The binder covers a largely hydrophobic surface on a transposase IS200-like domain-containing protein. Here a helix near the end of the target chain displays small alanines among bulky leucine, tyrosine and tryptophan side chains.

Target sequence: MSRMVRCEVFDPEEVAIAHVYTRVCRRCFPLGDDPDSGKNFDHRKVWVEEYLQQFAAYFGIDLIDFAILSNHFHLILRSRPDVVATWTDEEVARRWLMLCAHRRKADGTPMLPTDPEIQSIVGCPIKREEIRHRLSSFSWWMRLLCQRVTMRANREDDQTGRFFQDRYHATRLADEASLLACAAYVDLNPIWAAMAETL

Starting minibinder, 88 residues: MSEEKRRRILETVEKLVKIAEKYSEDKELAAQFRKHFEKLRAMEKMTVEKLKKVVKLALKALPTIPNKKAKKEYAELFLKLLAIIKSN

In silico complex, binder last:
């Protein structure tokens, strides 16, 4: 199993705030205007926003801020292992199965997990506790997000293979000054594109 | 961009560079920040790519400043820089 290289290690029991970003492969601009194909992929930014909303609903992670660009995106996330620790084993299983649904409706929304699916997780202490840790993990959030975007983009393009570079970057935001500066930087990202068009 | 906006950007970046040179624990990063600021200042017309590089280096330097008072001043100048860039 491939392991992502991270800039910083996070204590799984600690509430942490992080600036997280990843880049797509440099061969294309698959989240916006792509000069190689002449196609526009702005609708793929909507996919990312939809997944972020879905993830925020079920992960024990707060989405504080985000910016989605043509070839990368930035997030500011806060892990909430404190909140995940308060969830029952059944709630942990349900939330995970909503994130990783076995079956989906025609509109793409997850079908509710069945009692046997929930009890399969609850009844296996090793699996259950692993899933509890996953629900506040930045790496699992990023892994699922990138996998979903990749699968959907590849299906649309009738392609296989990598959509994102093989690692994301994460930097701890340890104080108010760092958080405010980073949020302002993240918010600036759409403006860079407009400035490039006028320069 | 207007000559006034360009001048305000360069003036604010220079203040950030000076704080980073004095207070940053990462002296290589501070030197890199100075180097790219000088490149930006030397350009007849500022490009978005060069400005973006300078802004990224400025942000990277912030966590390397351990002095609380200097870090607060730096963050305020950084926010001012972004506001100038966004204006007009």
């Amino acid at each position: 199993m491939s392991r992502m290289v991270r800039c910083e290690v996070f204590d799984p029991e600690e509430v942490a705030i992080a600036h997280v970003y990843t880049r797509v492969c440099r061969r294309c601009f698959p989240l916006g205007d792509d000069p190689d194909s002449g196609k526009n992929f702005d609708h793929r930014k909507v996919w990312v926003e939809e997944y972020l909303q879905q993830f925020a609903a079920y992960f024990g992670i707060d989405l504080i801020d985000f910016a989605i660009l043509s070839n990368h995106f930035h997030l500011i996330l806060r892990s909430r292992p404190d909140v995940v620790a308060t969830w029952t084993d059944e709630e942990v299983a349900r939330r995970w199965l909503m994130l990783c649904a076995h079956r989906r409706k025609a509109d793409g929304t997850p079908m509710l997990p069945t009692d046997p699916e929930i009890q399969s997780i609850v009844g296996c202490p090793i699996k259950r506790e692993e899933i509890r840790h996953r629900l506040s993990s930045f790496s699992w959030w990023m892994r699922l997000l990138c996998q979903r975007v990749t699968m959907r983009a590849n299906r649309e393009d009738d392609q296989t293979g990598r959509f994102f570079q093989d690692r994301y970057h994460a930097t701890r935001l340890a104080d108010e000054a760092s958080l405010l500066a980073c949020a302002a930087y993240v918010d600036l990202n759409p403006i860079w594109a407009a400035m490039a068009e006028t320069l | 961009m207007s000559e006034e906006k360009r001048r305000r950007i360069l003036e604010t970046v220079e203040k950030l560079v000076k704080i980073a040179e004095k207070y940053s624990e990462d002296k290589e990063l501070a030197a890199q920040f100075r180097k790219h600021f000088e490149k930006l200042r030397a350009m007849e017309k500022m490009t978005v790519e060069k400005l973006k590089k300078v802004v990224k280096l400025a942000l990277k330097a912030l966590p390397t400043i351990p002095n609380k008072k200097a870090k607060k001043e730096y963050a305020e100048l950084f926010l001012k820089l972004l506001a100038i860039i966004k204006s007009n």

All structures and binding changes described here are computed predictions, not laboratory measurements. Every edit is made in the binder, and each variant is compared with its parent, the best design up to that point.

## Variant 1

Q: Is E11K with M46I and V55I predicted to be affinity-enhancing, affinity-reducing or affinity-neutral?

A: Affinity-reducing, so the parent stays. In the parent, V55 in helix 3 rests against target Y185 and W192, loop residue M46 grazes target L199, and E11 in helix 1 makes no stable contact. The variant cannot be placed reliably on the target. Isoleucine may crowd the two aromatic rings, but no edit is isolated.

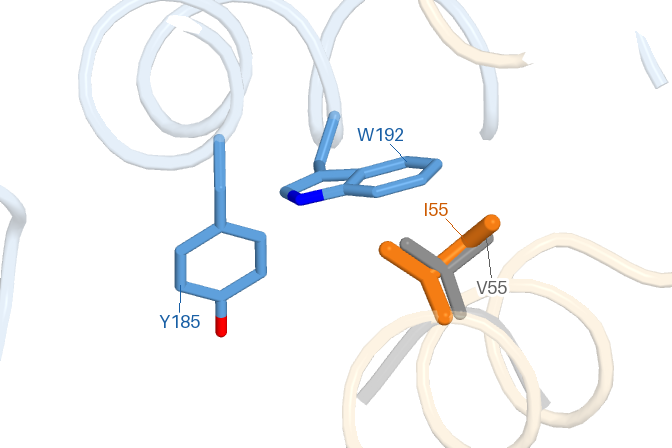
V55I beside target Y185 and W192, with the old side chain gray, the new one orange and target residues blue. Throughout, dashed lines are the polar contacts of just the one model drawn; some don't hold up in repeat predictions, and the text doesn't count them.

## Variant 2

Q: After L62V, K71N and L79F, is the binder expected to attach better?

A: No, less well, and the edits are dropped. Binder K71 in helix 4 forms a salt bridge with target D175, which neutral asparagine cannot keep. Binder L62 and L79 only brush the target helix around A181. The variant's placement is uncertain, so lost charge and altered shape both remain possible causes.

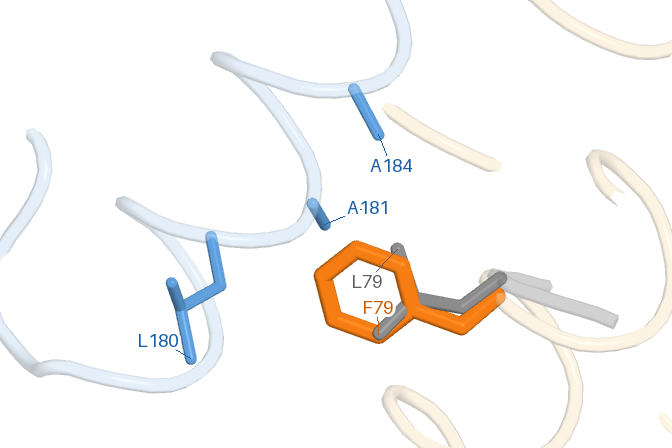
L79F beside target L180, A181 and A184.

## Variant 3

Q: Should K71E with A75R be adopted or avoided?

A: Avoided, as predicted binding drops sharply. In the parent, K71 pairs with target D175, and its helix 4 neighbour A75 fits against target A177. No dependable arrangement emerges for the variant. Glutamate could repel the aspartate, and arginine could be too large for alanine's space.

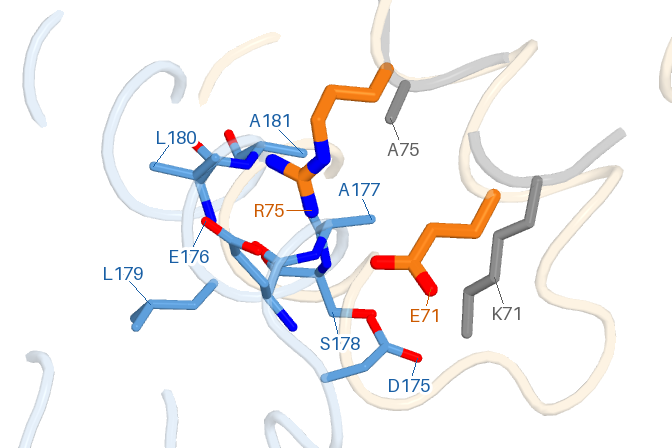
K71E and A75R laid onto the parent's pose, near target D175 and A177.

## Variant 4

Q: Would a variant with K52E and P66K outcompete the parent for the target?

A: No, it is predicted to lose. The parent's K52 in helix 3 lies against target W192, while its loop residue P66 has no lasting contact. The variant's position is unresolved, so contacts cannot say which edit is responsible.

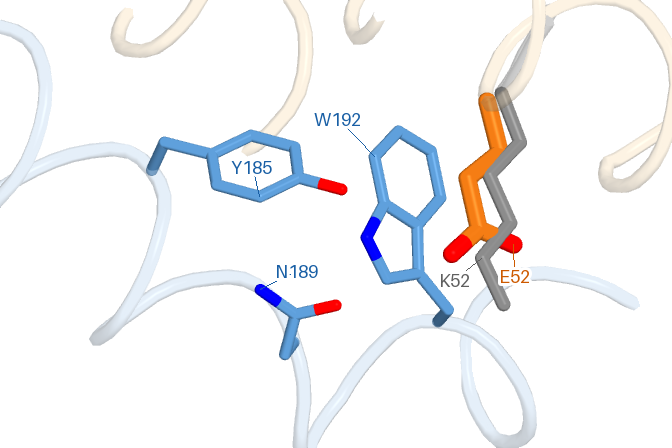
K52E beside target Y185, N189 and W192.

## Variant 5

Q: Does K52E alone make this a better binder?

A: No, a far worse one in the prediction, and the starting design remains the parent. Again the binder has no reliable placement. Lysine's long, positively charged side chain may suit the ring of target W192 better than glutamate does, and this parent seems to depend on that support.

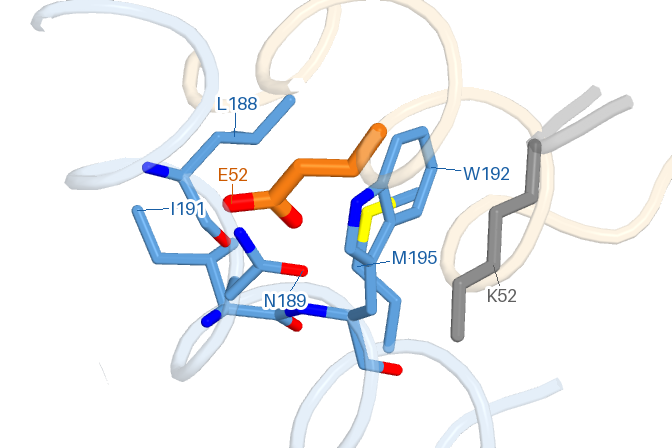
K52E laid onto the parent's pose, near target L188, N189 and W192.

## Variant 6

Q: How would you categorise the effect of P63M on predicted affinity?

A: Strongly enhancing, and this variant becomes the parent. Binder P63 in helix 3 has no steady partner, whereas methionine reaches target L173 and S178. Binder L59 also gains target C182, and binder K71 hydrogen-bonds to target S178. The longer nonpolar side chain probably fills a hydrophobic patch, and removing proline may also steady the helix.

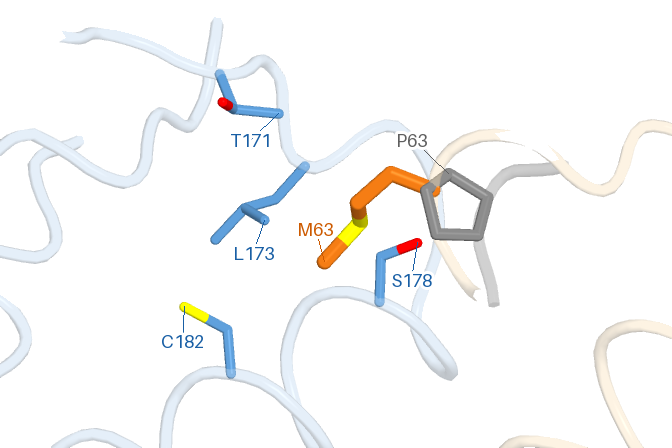
P63M among target T171, L173, S178 and C182.

## Variant 7

Q: Could you say whether the binder is expected to attach better after M63R?

A: No, much less well, so methionine stays. Arginine gives up target L173 and S178 and meets target T171 instead. A charged group is costly to bury, which may keep it out of the patch methionine occupies.

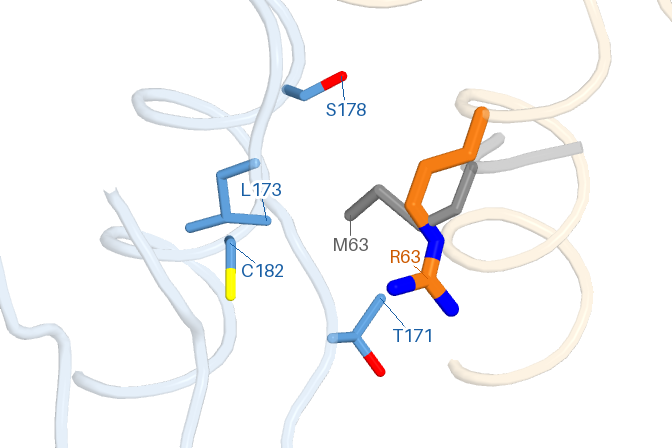
M63R among target T171, L173, S178 and C182.

## Variant 8

Q: Should K52E be avoided now that the parent carries M63?

A: Not necessarily; it is about neutral for predicted binding, and the parent is unchanged. Glutamate lies against target W192 as lysine does. The edit that badly hurts the starting design is tolerated here, perhaps because binder M63 now supplies a further anchor.

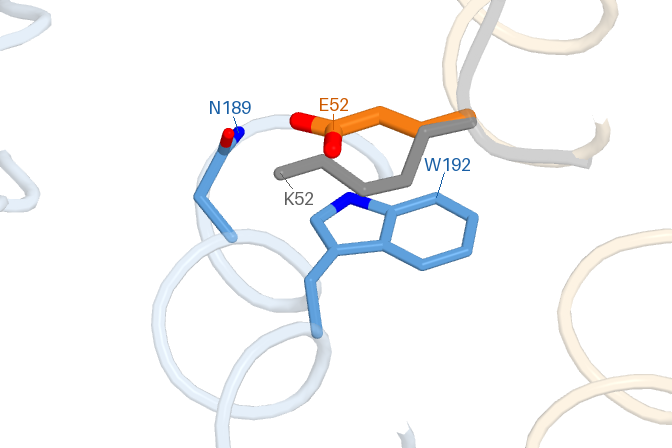
K52E beside target N189 and W192.

## Variant 9

Q: Would a variant with K52R and F78L outcompete the parent?

A: No, it is expected to lose. Binder R52 keeps target W192 and adds a hydrogen bond to target N189, while binder L79 gains target L180. However, binder F78 in helix 4 presses against target A181 and Y185, and leucine merely skims the alanine. Lost aromatic packing may outweigh the gains, though neither edit is tested alone.

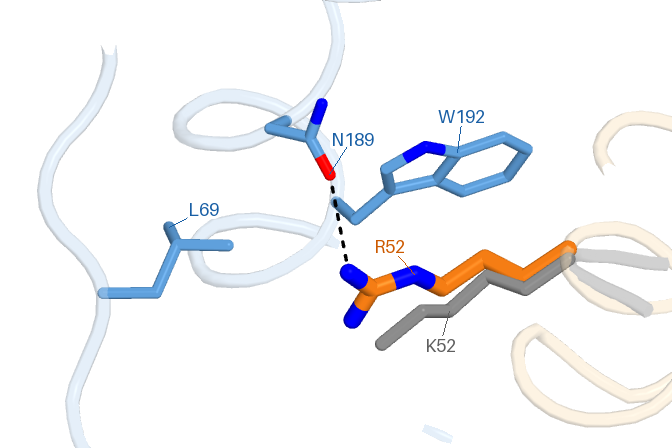
K52R with target L69, N189 and W192.

## Variant 10

Q: Do K52E and L82A together make a better binder?

A: Yes, by prediction, and both are carried forward. Binder position 52 still touches target W192. In helix 4, position 82 trades target A184 for L188, and binder L79 gains target L180. Since K52E alone is neutral on this parent, L82A probably drives the gain, perhaps by letting the helix settle differently.

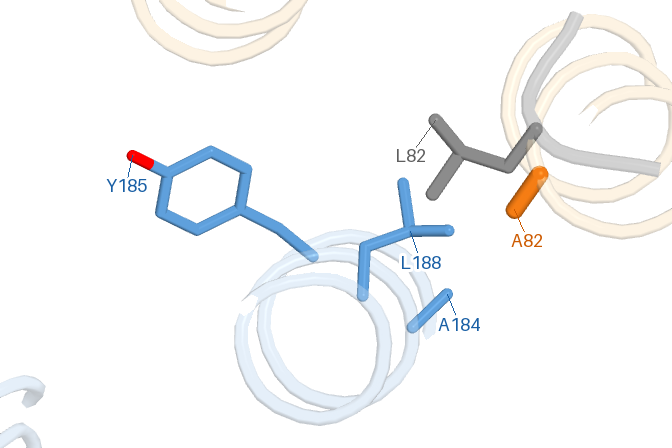
L82A beside target A184, Y185 and L188.

## Variant 11

Q: Are K60I, M63F and Y74F together predicted to enhance affinity, reduce it or leave it unchanged?

A: They enhance it greatly, and all three enter the parent. In helix 3, binder K60 has no stable contact, but isoleucine meets D65, F66, A67, H74 and I76 on the target's strands. Binder F63 keeps methionine's partners and adds target H19, I76 and C182. Binder D26 gains hydrogen bonds to target H72 and H74, while binder K71 stops packing against target D175.

Binder position 74 in helix 4 stays off the interface. Broader hydrophobic burial at 60 and 63 is therefore the likely explanation, though their shares cannot be separated.

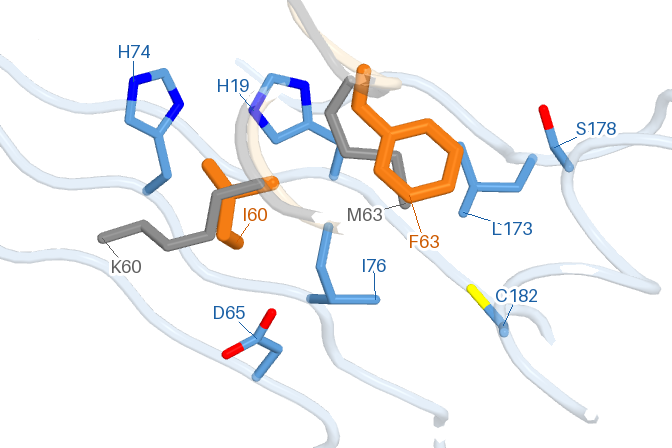
M63F and K60I near target H19, D65, H74, I76 and L173, with the old binder laid onto the new pose.

## Variant 12

Q: With E25S and F63H, does the modelled binder attach better than before?

A: No, far less well, and the parent stands. Binder loop position 25 has no steady contact in either form. Histidine abandons all of phenylalanine's partners for target T171, the binder shifts, and its D26 loses the hydrogen bonds to target H72 and H74. This echoes M63R and suggests that the site needs nonpolar character, not merely a ring.

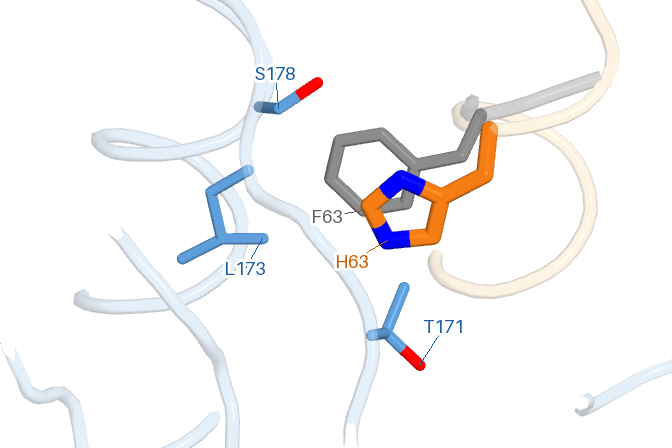
F63H near target T171, L173 and S178, with the old binder laid onto the new pose.

## Variant 13

Q: Should the combination of M46R, V48Y and L59K be adopted or avoided?

A: Avoided, since computed binding falls steeply. In helix 3, binder L59 touches target D65, A181, C182 and Y185, and lysine retains only Y185. Binder V48 nestles among target W192, M195, A196 and L199, and tyrosine retains only M195. Binder position 46 loses its slight touch on target L199, and binder I60 and F63 also lose some packing. Charge at 59 and excess bulk at 48 are both plausible causes.

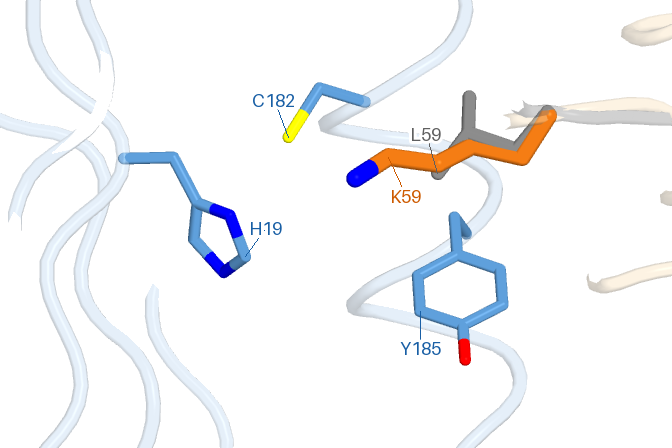
L59K near target H19, C182 and Y185, with the old binder laid onto the new pose.

## Variant 14

Q: Would a variant with E25F, D26S and L29I outcompete the parent?

A: No, it is predicted to lose by a wide margin. Binder position 25 still has no steady partner. Serine loses the hydrogen bonds that binder loop residue D26 makes to target H72 and H74. In helix 2, isoleucine loses leucine's contact with target L69, and binder E28 releases target L69 and the S70 backbone. This patch appears to need precise side-chain shapes, but no single edit can be blamed.

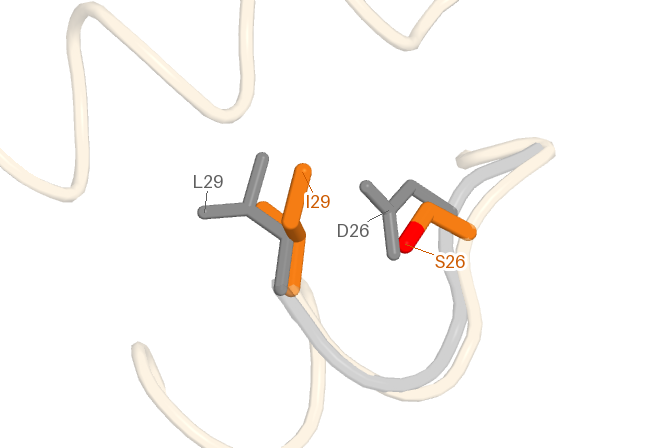
D26S and L29I, with the old binder laid onto the new pose and no target residue close enough to draw.

## Variant 15

Q: Does K56G make this a better binder?

A: No, predicted binding is about the same, and lysine stays. Binder K56 in helix 3 lies against target F66 and forms a salt bridge with target D65. Glycine only grazes target D65 and Y185, while binder Q32 gains target L69. The bridge may contribute little, as is common when water competes for the charges.

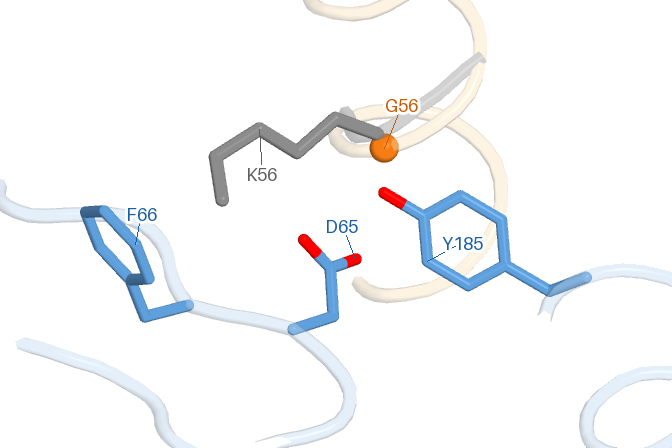
K56G beside target D65, F66 and Y185.

## Variant 16

Q: Is T47N with V48I and A82I predicted to be affinity-enhancing, affinity-reducing or affinity-neutral?

A: Roughly affinity-neutral, so the parent is kept. Binder I48 holds all of valine's partners, and binder I82 touches target A184 as well as L188. Binder loop position 47 and M1 lose target L199, and binder I85 loses target W192. Isoleucine seems acceptable at both 48 and 82, so small size alone may not explain the earlier gain with L82A.

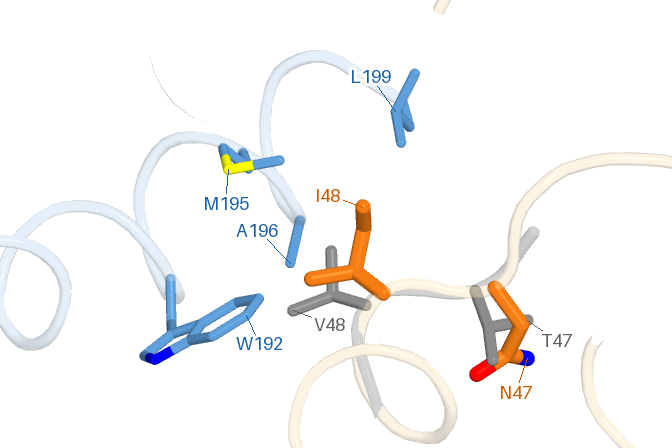
V48I and T47N beside target W192, M195, A196 and L199.

## The resulting design

The best design overall is variant 11, which carries K52E, K60I, P63F, Y74F and L82A and is predicted to bind far better than the start.

Final sequence: MSEEKRRRILETVEKLVKIAEKYSEDKELAAQFRKHFEKLRAMEKMTVEKLEKVVKLALIALFTIPNKKAKKEFAELFLKLAAIIKSN

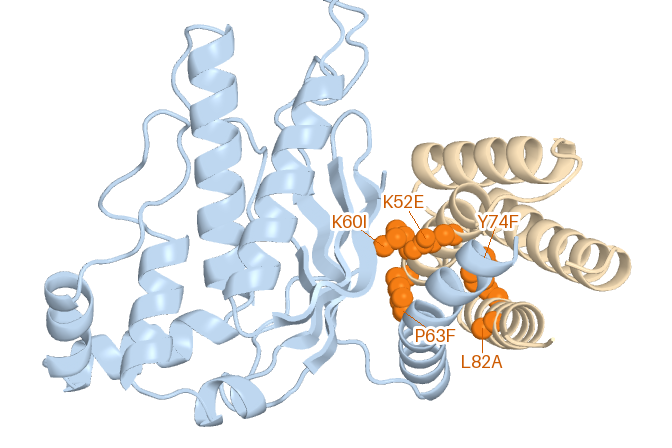
The whole final complex, with the target pale blue, the binder pale orange and side chains that differ from the start as orange spheres.

The predictions favor a nonpolar face on binder helix 3 that spans the target's helix and adjoining strands. Position 63 gives the clearest evidence: methionine helps on its own, and the best design pairs phenylalanine there with isoleucine at 60. Leucine at 59, valine at 55 and valine or isoleucine at 48 continue this face past target Y185 and W192.

Combined edits also suggest keeping phenylalanine at binder position 78, alanine or isoleucine at 82, and binder D26, E28 and L29 against target L69, S70, H72 and H74. The salt bridge from binder K56 looks dispensable, and position 52 accepts glutamate once 63 is anchored.

Above all, the predictions favor keeping arginine and histidine out of position 63. Less certainly, they argue against charge at 59, a bulky ring at 48, and glutamate at 71 combined with arginine at 75.